Antibody Fv designs against bacterial AcaC

Target, AcaC: MIIIQDYINALKKGKIFGSKCNKCGSVTIPPHPVCPDCGNFEMDLFEIKSEGEVKSFTIIYIPPEQFKEESPYIVAIVSLNDGGGSILGRLLEVDPNNPENIKIGMKVKFEPLLKNDKIVVAFRPV

Starting Fv, numbered sequentially along each chain: VH: EVKLLESGPGLVQPSQTLSLTCTVSGFSLTVFGVSWVRQPPGKGLEWIAAIQRKGKKDYNSALKSRLSINRDTSKSQVFLKMNSLQTEDTAIYFCTRLFYSGYIEYWGPGTMVTVSS VL: DIQMTQSPPSLSASLGDKVTITCQASQDISLLLAWYQQKPGKAPRQLIRYAERPSLGTPSRFSGSGSGRDFSFSISNVASEDIASYYCLQSRNLSTFGAGTKLEIK

This is the structural model for those sequences.
């Protein structure tokens, strides 16, 4: 079993790992020993593609206290390539005050940030 | 395409004030910060100042009393002033685009500033 | 403020050698260290970020390691195009370059 620290250490190196259910094909991020959809215990660890597309977004104007110096910022749901599932993360390098420049379907690449000694899942346009 | 281009006087005299302009294109100064880095001939790189995307200004502690960084976001320009020039301030001055966490990803070609009588 | 001690100040290597450059921070900078290559007459180019992550287009023979205060940068299989100066940069608090390492091929 992968422990959460191994998943976090991989994120620091720009790699995303998930687990895929051998029975129903459900993809789980971070990796989990039990399938949340069917309860199967046989989950395969695999590296998910770092590229994907924006499926939806919202702009955070009133963030949690720890992120108040960063507001406003964009949070997006990204569909990762080649069946990697969807993940929530920051969308970087786009001005949140000009949201017309954020396009559904725009291509992005995983670019995790180190923030307050914690990894923030984030994506850059490509 | 991301571009940064420095412009400045080339030759200045000691005790005068240096004024440098960085003109940027391909990105907005409200989305990315900009920094200045200098390199005296034959010597290493020295970070000198930055202005962050939200306007926060940071200065090298040893130079801070002589430095001022400003910007005009509508003209895509960043300005550096350095007072009380000395011959030791002779260097190539680069402007750079910052990523989050202050990494320098893009560099201008640099502009040479010679401080000489 | 944070000082960066980079060593050695210069290296002479033969083609195919492996070389290692180190940087030590005066205080903990986590993973907030990058490595730059500067060829003569050119602006620097980022090779490594977050101590270990290759930047786009970085050849695989370049690698970085370390965290906290002690960091290393290595070139395996040194080639003639690797003649350059190399710098580390911390970005935890303000920014500070190491003094640089000049690599020559003998």
């Amino acid at each position: 079993m992968i422990i959460i620290q191994d998943y976090i250490n991989a994120l620091k190196k720009g790699k995303i790992f998930g687990s895929k259910c051998n029975k129903c094909g459900s993809v789980t991020i971070p990796p989990h020993p039990v399938c949340p959809d069917c309860g199967n215990f046989e989950m395969d660890l695999f590296e998910i593609k770092s590229e994907g597309e924006v499926k939806s977004f919202t702009i955070i104007y009133i963030p949690p206290e720890q992120f108040k110096e960063e507001s406003p910022y964009i949070v997006a749901i990204v569909s990762l390539n080649d069946g990697g599932g969807s993940i929530l993360g920051r969308l970087l390098e786009v001005d949140p005050n000009n949201p017309e420049n954020i396009k559904i379907g725009m291509k992005v690449k995983f670019e995790p940030l180190l923030k307050n000694d914690k990894i923030v899942v984030a994506f850059r346009p490509v | 395409e991301v571009k940064l281009l420095e412009s400045g006087p080339g030759l200045v005299q000691p005790s005068q004030t240096l004024s440098l302009t960085c003109t940027v294109s391909g990105f907005s100064l409200t989305v990315f910060g900009v920094s200045w880095v200098r390199q005296p001939p034959g010597k290493g790189l020295e970070w000198i100042a930055a202005i962050q995307r939200k306007g926060k200004k940071d200065y090298n502690s040893a130079l801070k009393s002589r430095l001022s960084i400003n910007r005009d976001t509508s003209k895509s320009q960043v300005f550096l002033k350095m007072n009380s020039l000395q011959t030791e301030d002779t260097a190539i001055y680069f402007c750079t685009r910052l990523f989050y966490s202050g990494y320098i990803e893009y560099w201008g070609p640099g502009t040479m500033v010679t401080v000489s009588s | 403020d944070i000082q960066m001690t980079q060593s050695p100040p210069s290296l002479s290597a033969s083609l195919g050698d492996k070389v290692t450059i180190t940087c030590q921070a005066s205080q903990d900078i986590s993973l907030l260290l990058a490595w730059y290559q500067q060829k003569p007459g050119k602006a620097p180019r980022q090779l490594i970020r977050y101590a270990e992550r290759p930047s786009l287009g970085t050849p695989s023979r370049f690698s970085g390691s370390g965290s906290g205060r002690d960091f290393s940068f290595s070139i395996s299989n040194v080639a003639s195009e690797d003649i350059a100066s190399y710098y580390c940069l911390q970005s935890r608090n303000l920014s500070t370059f190491g003094a640089g390492t000049k690599l020559e091929i003998k």

All structures and effects described here come from computational prediction of the binding interface, and none has been measured.

The first mutant has methionine in place of light Leu32, a CDR-L1 residue that rests against the target's Leu114. In the prediction, it binds the target about as well as the starting design. Methionine keeps the same contact, so a flexible hydrophobic side chain of similar size seems to do the same job. The starting design remains the template.

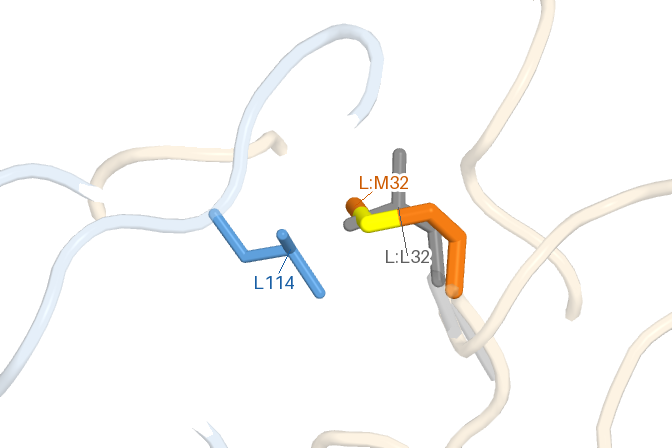
Methionine in place of light Leu32 beside the target's Leu114, with the old side chain gray, the new one orange and target residues blue. The close-ups each come from a single predicted structure, whose polar contacts are dashed; the description keeps to bonds found in a majority of the models.

Next comes isoleucine in place of heavy Glu105, in CDR-H3. The glutamate forms a salt bridge with the target's Arg124, while lying near the similarly charged target Glu93. The mutation is predicted to render the binder much less potent at binding the target. The complex cannot be modelled reliably, but the salt bridge plausibly matters more than any relief from repulsion. The template is unchanged.

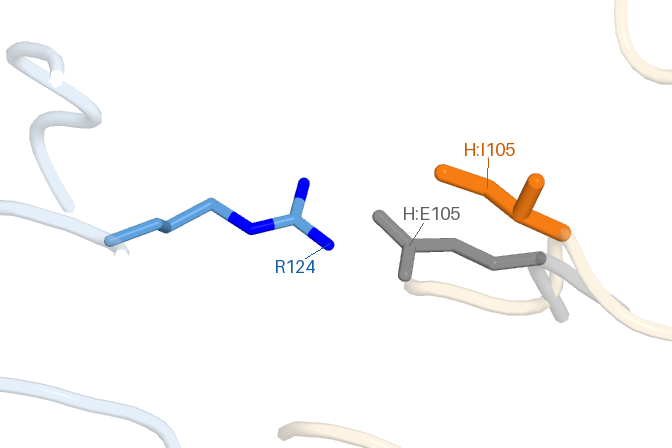
Isoleucine in place of heavy Glu105, laid onto the template's pose near the target's Arg124.

In CDR-L2, leucine goes in place of light Arg53, which pairs with the target's Glu111 and lies against its Pro112. Against the target, this mutant is predicted to perform better than the template. Leucine sits against the target's Lys13 and Pro112, light Tyr50 also settles onto that proline, and heavy Tyr103 gains a hydrogen bond to the target's Glu111. A nonpolar side chain probably suits the proline ring and the lysine's hydrocarbon stem, while the glutamate still has polar partners. This mutant becomes the template.

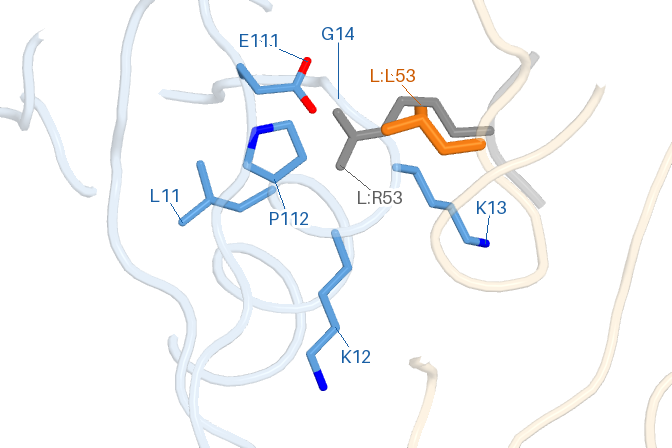
Leucine in place of light Arg53, with the target's Lys12, Lys13, Glu111 and Pro112.

Another mutant combines threonine in place of heavy Val31, glycine in place of light Ser30 and aspartate in place of light Glu52. The valine contacts the target's Glu93 and Asp95, the serine grazes its Leu114 and Asp117, and the glutamate just reaches its Lys13. It would seem that these mutations leave predicted affinity far lower. With no dependable model of the complex, the loss cannot be traced to any one of these modest changes. None is kept.

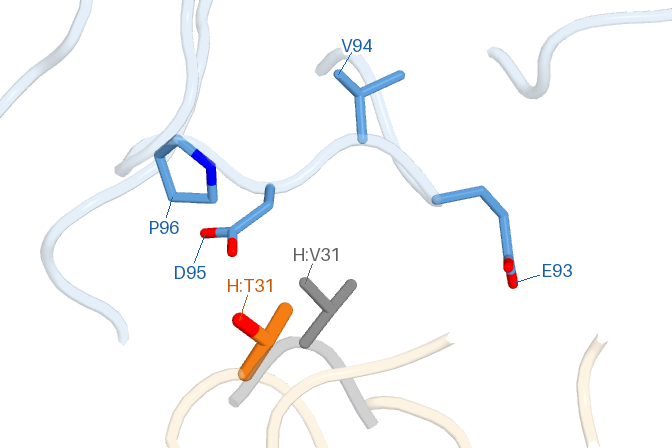
Threonine in place of heavy Val31, with the target's Glu93, Val94, Asp95 and Pro96.

The next carries lysine in place of heavy Gln52 and tyrosine in place of heavy Arg53, both in CDR-H2, with aspartate in place of light Ser30. The glutamine has no lasting target contact, the arginine hydrogen-bonds to the backbone of the target's Glu70, and the serine skims its Leu114 and Asp117. This mutant is expected to bind the target better. Heavy Lys52 finds no steady partner, heavy Tyr53 only brushes the target's Glu70, and light Asp30 leans on the target's Leu114, though near the like charge of its Asp117. Heavy Tyr100 trades contact with the target's Leu113 for a hydrogen bond to the backbone of its Glu93. These shifts may help, but no mutation can be credited alone. All three enter the template.

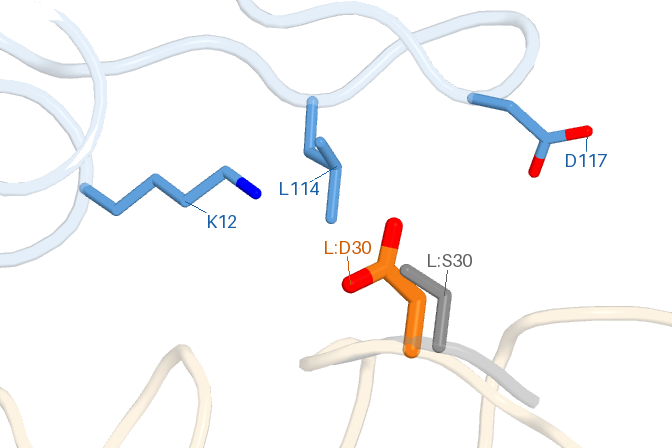
Aspartate in place of light Ser30, with the target's Lys12, Leu114 and Asp117.

Leucine is then tried in place of heavy Glu105, still the salt-bridge partner of the target's Arg124. By prediction, it renders the binder far less potent at binding the target. As with isoleucine, no trustworthy pose emerges, and the likely trouble is a hydrocarbon side chain where the arginine had an opposite charge. The glutamate stays.

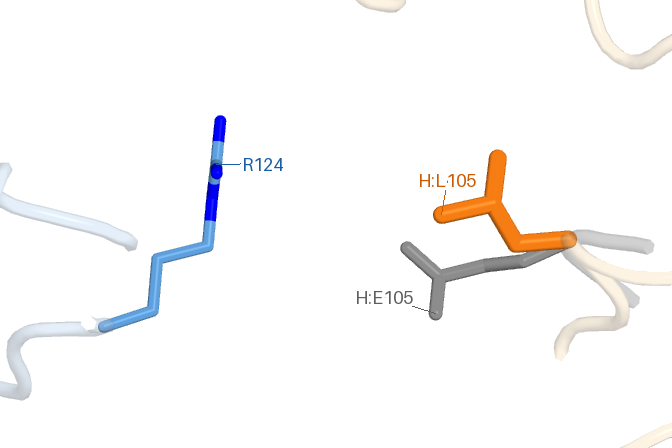
Leucine in place of heavy Glu105, near the target's Arg124.

Glycine in place of light Leu32 removes a side chain that lies on the target's Leu114. The modelled mutant performs far worse against the target than the template. Glycine makes no lasting contact, and although light Leu31 moves onto the target's Leu114 and heavy Tyr100 bonds to its Arg90, hydrogen bonds from heavy Tyr100, heavy Tyr103 and light Tyr50 to the target's Glu93, Glu111 and Leu114, respectively, disappear. Since methionine is tolerated, hydrophobic bulk here probably helps seat the surrounding loops. The leucine is retained.

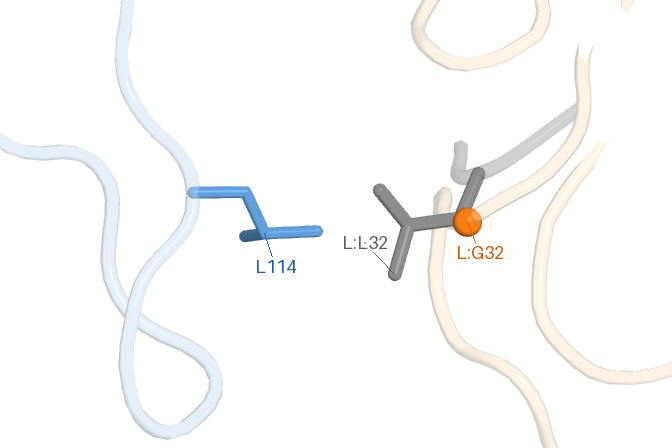
Glycine in place of light Leu32, beside the target's Leu114.

A further mutant has tyrosine in place of heavy Val31, tyrosine in place of heavy Phe99 and histidine in place of light Arg92. The valine touches the target's Glu93 and Asp95, the CDR-H3 phenylalanine lies against its Leu92, Glu111 and Arg124, and the CDR-L3 arginine pairs with its Asp117. These mutations appear to leave computed affinity much lower. The pose is too uncertain to interpret. Crowding by either tyrosine could contribute, as could exchanging a charged arginine for a mostly neutral histidine. The template stands.

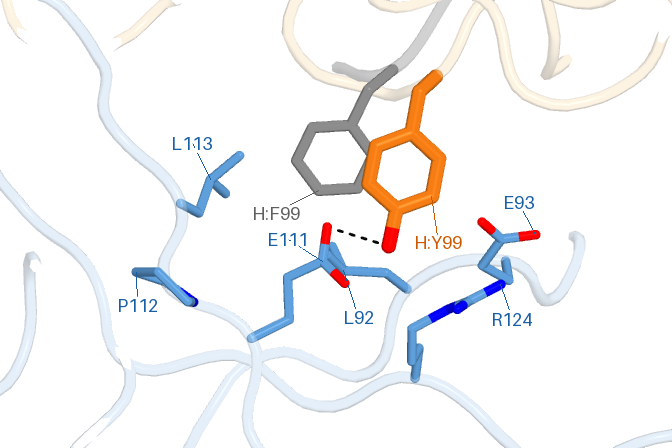
Tyrosine in place of heavy Phe99, with the target's Leu92, Glu111, Leu113 and Arg124.

Glutamate in place of heavy Lys54 comes together with alanine in place of heavy Tyr103 and arginine in place of light Leu32. The lysine lies along the target's Glu70 and Ser71 and bonds to that serine's backbone, the tyrosine bonds to the target's Glu111, and the leucine covers its Leu114. The mutant is predicted to bind far worse. No reliable pose is found, and each change is suspect: an acid beside an acidic stretch, a deleted hydrogen-bond donor and a charge at a hydrophobic contact. None is carried forward.

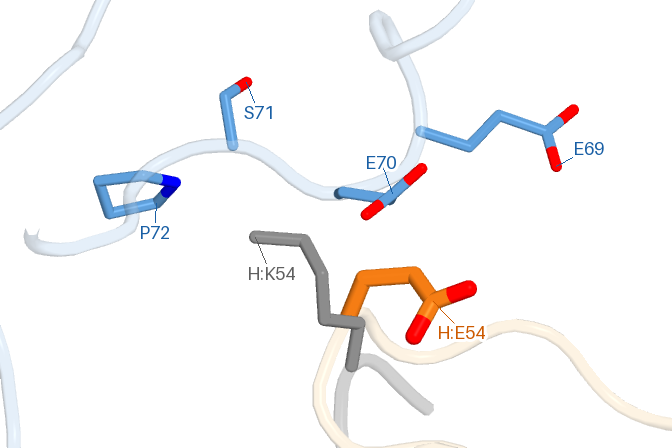
Glutamate in place of heavy Lys54, with the target's Glu69, Glu70, Ser71 and Pro72.

Asparagine in place of heavy Glu105 puts a neutral amide where the acid pairs with the target's Arg124. The mutation is expected to render the binder less potent at binding the target, though the drop is smaller than with isoleucine or leucine. Asparagine holds no steady target contact, heavy Phe99 loses touch with the target's Arg124, and light Leu31 takes over from light Asp30 against its Leu114. Polarity seems to soften the loss without replacing the glutamate's charge and reach. The template keeps glutamate.

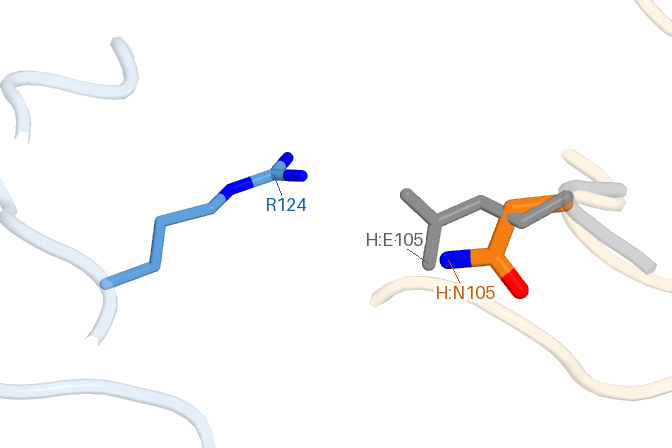
Asparagine in place of heavy Glu105, near the target's Arg124.

The following mutant has glutamate in place of heavy Tyr53, aspartate in place of heavy Tyr100 and lysine in place of light Arg92. Heavy Tyr53 grazes the target's Glu70, heavy Tyr100 rests on its Leu92 and bonds to the backbone of its Glu93, and the arginine pairs with its Asp117. Against the target, the mutant's predicted performance is far below the template's. Heavy Glu53 has no stable contact, heavy Asp100 meets the target's Leu113 and forms a salt bridge with its Lys115, and light Lys92 preserves the original pairing. Heavy Lys54 and light Tyr50 lose their bonds to the backbone of the target's Ser71 and Leu114. The new salt bridge apparently cannot repay the combined losses, and the mutant is set aside.

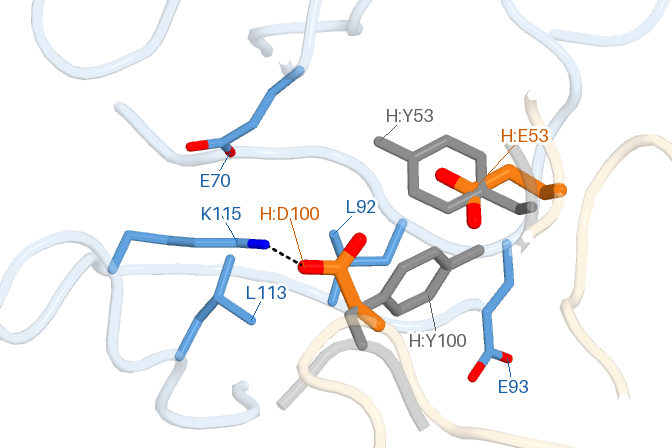
Aspartate in place of heavy Tyr100 and glutamate in place of heavy Tyr53, with the target's Glu70, Leu92, Glu93, Leu113 and Lys115.

Next are tryptophan in place of heavy Phe99, tryptophan in place of heavy Tyr100 and tyrosine in place of light Leu53. The two original rings share the target's Leu92, the first also touching its Glu111 and Arg124 and the second bonding to its Glu93 backbone. The leucine contacts the target's Lys13 and Pro112. It would seem that the mutations leave modelled affinity far lower. No convincing complex forms in the prediction; all three side chains grow, so crowding is possible, though its source is unclear. The template is unchanged.

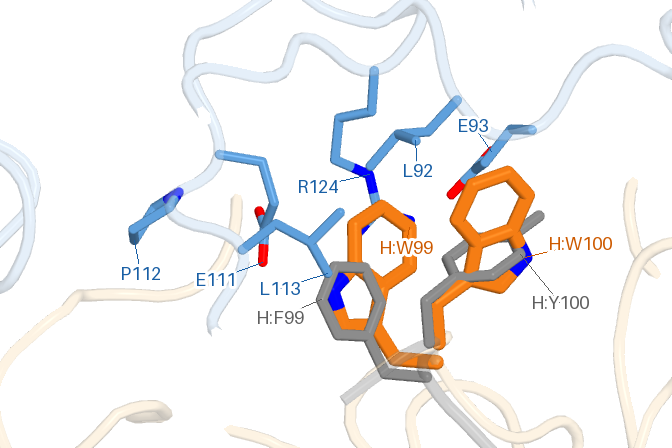
Tryptophan in place of heavy Phe99 and heavy Tyr100, with the target's Leu92, Glu93, Glu111, Leu113 and Arg124.

Aspartate in place of heavy Tyr103 is joined by isoleucine in place of light Leu31 and valine in place of light Leu32. The original residues meet the target's Glu111, Lys12 and Leu114, respectively. This mutant is computed to bind much worse. Isoleucine keeps its contact, but valine hardly reaches the target's Leu114 and aspartate has no steady partner. Hydrogen bonds from heavy Thr30 to the target's Asp95 and from heavy Tyr100 to its Glu93 backbone also vanish. An acid is a poor match for a glutamate and valine may be too short, but their effects cannot be separated. None is adopted.

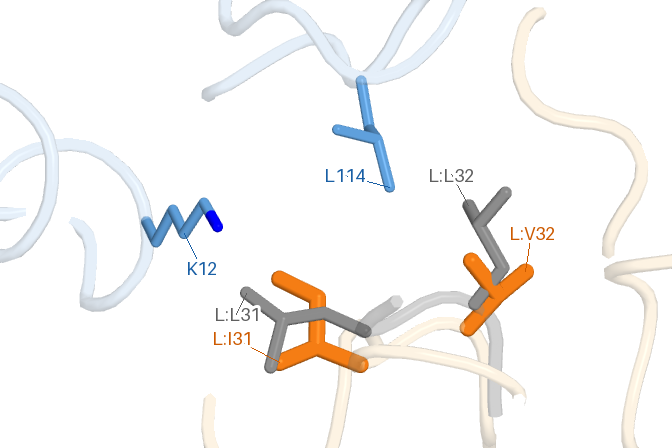
Isoleucine in place of light Leu31 and valine in place of light Leu32, with the target's Lys12 and Leu114.

Phenylalanine in place of light Leu53 brings a ring to the position that touches the target's Lys13 and Pro112. The mutation is predicted to render the binder far less potent at binding the target. The model offers no dependable contacts to explain this. Both residues are hydrophobic, so shape is the likelier issue, with a rigid ring fitting poorly where leucine fits well. Leucine stays.

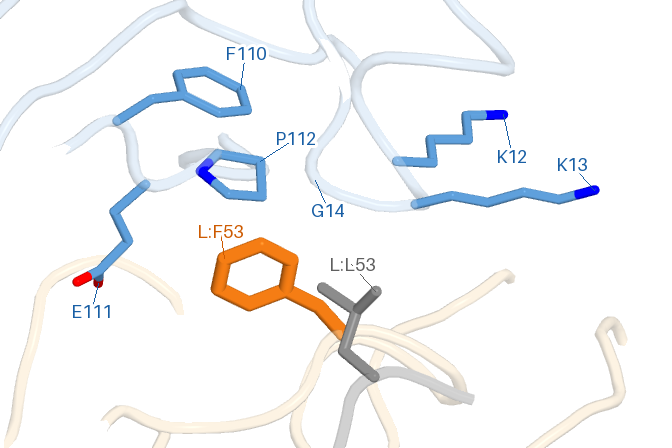
Phenylalanine in place of light Leu53, with the target's Lys13, Gly14, Glu111 and Pro112.

Another mutant has aspartate in place of heavy Ser101, tyrosine in place of light Leu32 and aspartate in place of light Ser55. The heavy serine brushes the target's Leu113 and Leu114, the leucine rests on its Leu114, and the light serine has no regular contact. In the model, this mutant performs far worse against the target than the template. Heavy Asp101 and light Tyr32 both lie against the target's Leu114 and hydrogen-bond to its backbone, while light Asp55 stays unengaged. Light Asp30 loses that leucine, and light Arg49 comes near the like charge of the target's Arg124. The contacts do not clearly explain so large a loss, though burying an acid could be costly. The template is retained.

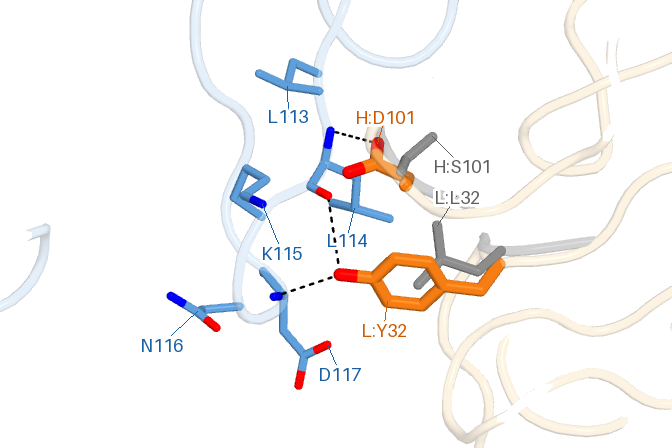
Tyrosine in place of light Leu32 and aspartate in place of heavy Ser101, with the target's Leu113, Leu114, Lys115 and Asp117.

The best design overall carries heavy Lys52, heavy Tyr53, light Asp30 and light Leu53. It is predicted to bind far better than the starting design, with moderate confidence in the modelled interface.

Final Fv: VH: EVKLLESGPGLVQPSQTLSLTCTVSGFSLTVFGVSWVRQPPGKGLEWIAAIKYKGKKDYNSALKSRLSINRDTSKSQVFLKMNSLQTEDTAIYFCTRLFYSGYIEYWGPGTMVTVSS VL: DIQMTQSPPSLSASLGDKVTITCQASQDIDLLLAWYQQKPGKAPRQLIRYAELPSLGTPSRFSGSGSGRDFSFSISNVASEDIASYYCLQSRNLSTFGAGTKLEIK

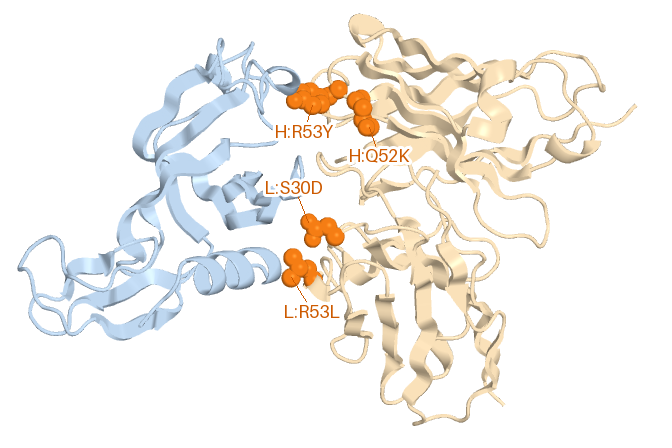
The whole final complex, with the target pale blue, the binder pale orange and side chains that differ from the start as orange spheres.

The predictions favor a binder that covers the target's strand from Glu111 to Leu114 and pairs with the charges nearby. Single mutations give the clearest guidance. Heavy position 105 favors glutamate opposite the target's Arg124, with asparagine worse and isoleucine or leucine much worse. Light position 32 favors a medium-sized hydrophobic side chain, leucine or methionine, on the target's Leu114, and glycine is best avoided. Light position 53 favors leucine against the target's Lys13 and Pro112, over both arginine and phenylalanine.

Other preferences rest on modelled contacts and combined mutations, so they are less certain. The favored design has aromatic heavy Phe99 and Tyr100 on the target's Leu92, heavy Tyr103 and light Arg49 as partners for its Glu111, and light Arg92 opposite its Asp117. Light Tyr50 bonds to the target's backbone at Pro112 and Leu114, heavy Lys54 does so at the target's Ser71, and heavy Thr30, Val31 and Phe32 cover the target's loop from Glu93 to Asp95. The predictions lean against enlarging the CDR-H3 rings or replacing them with acids, and against adding a salt bridge or hydrogen bond at the expense of the existing fit.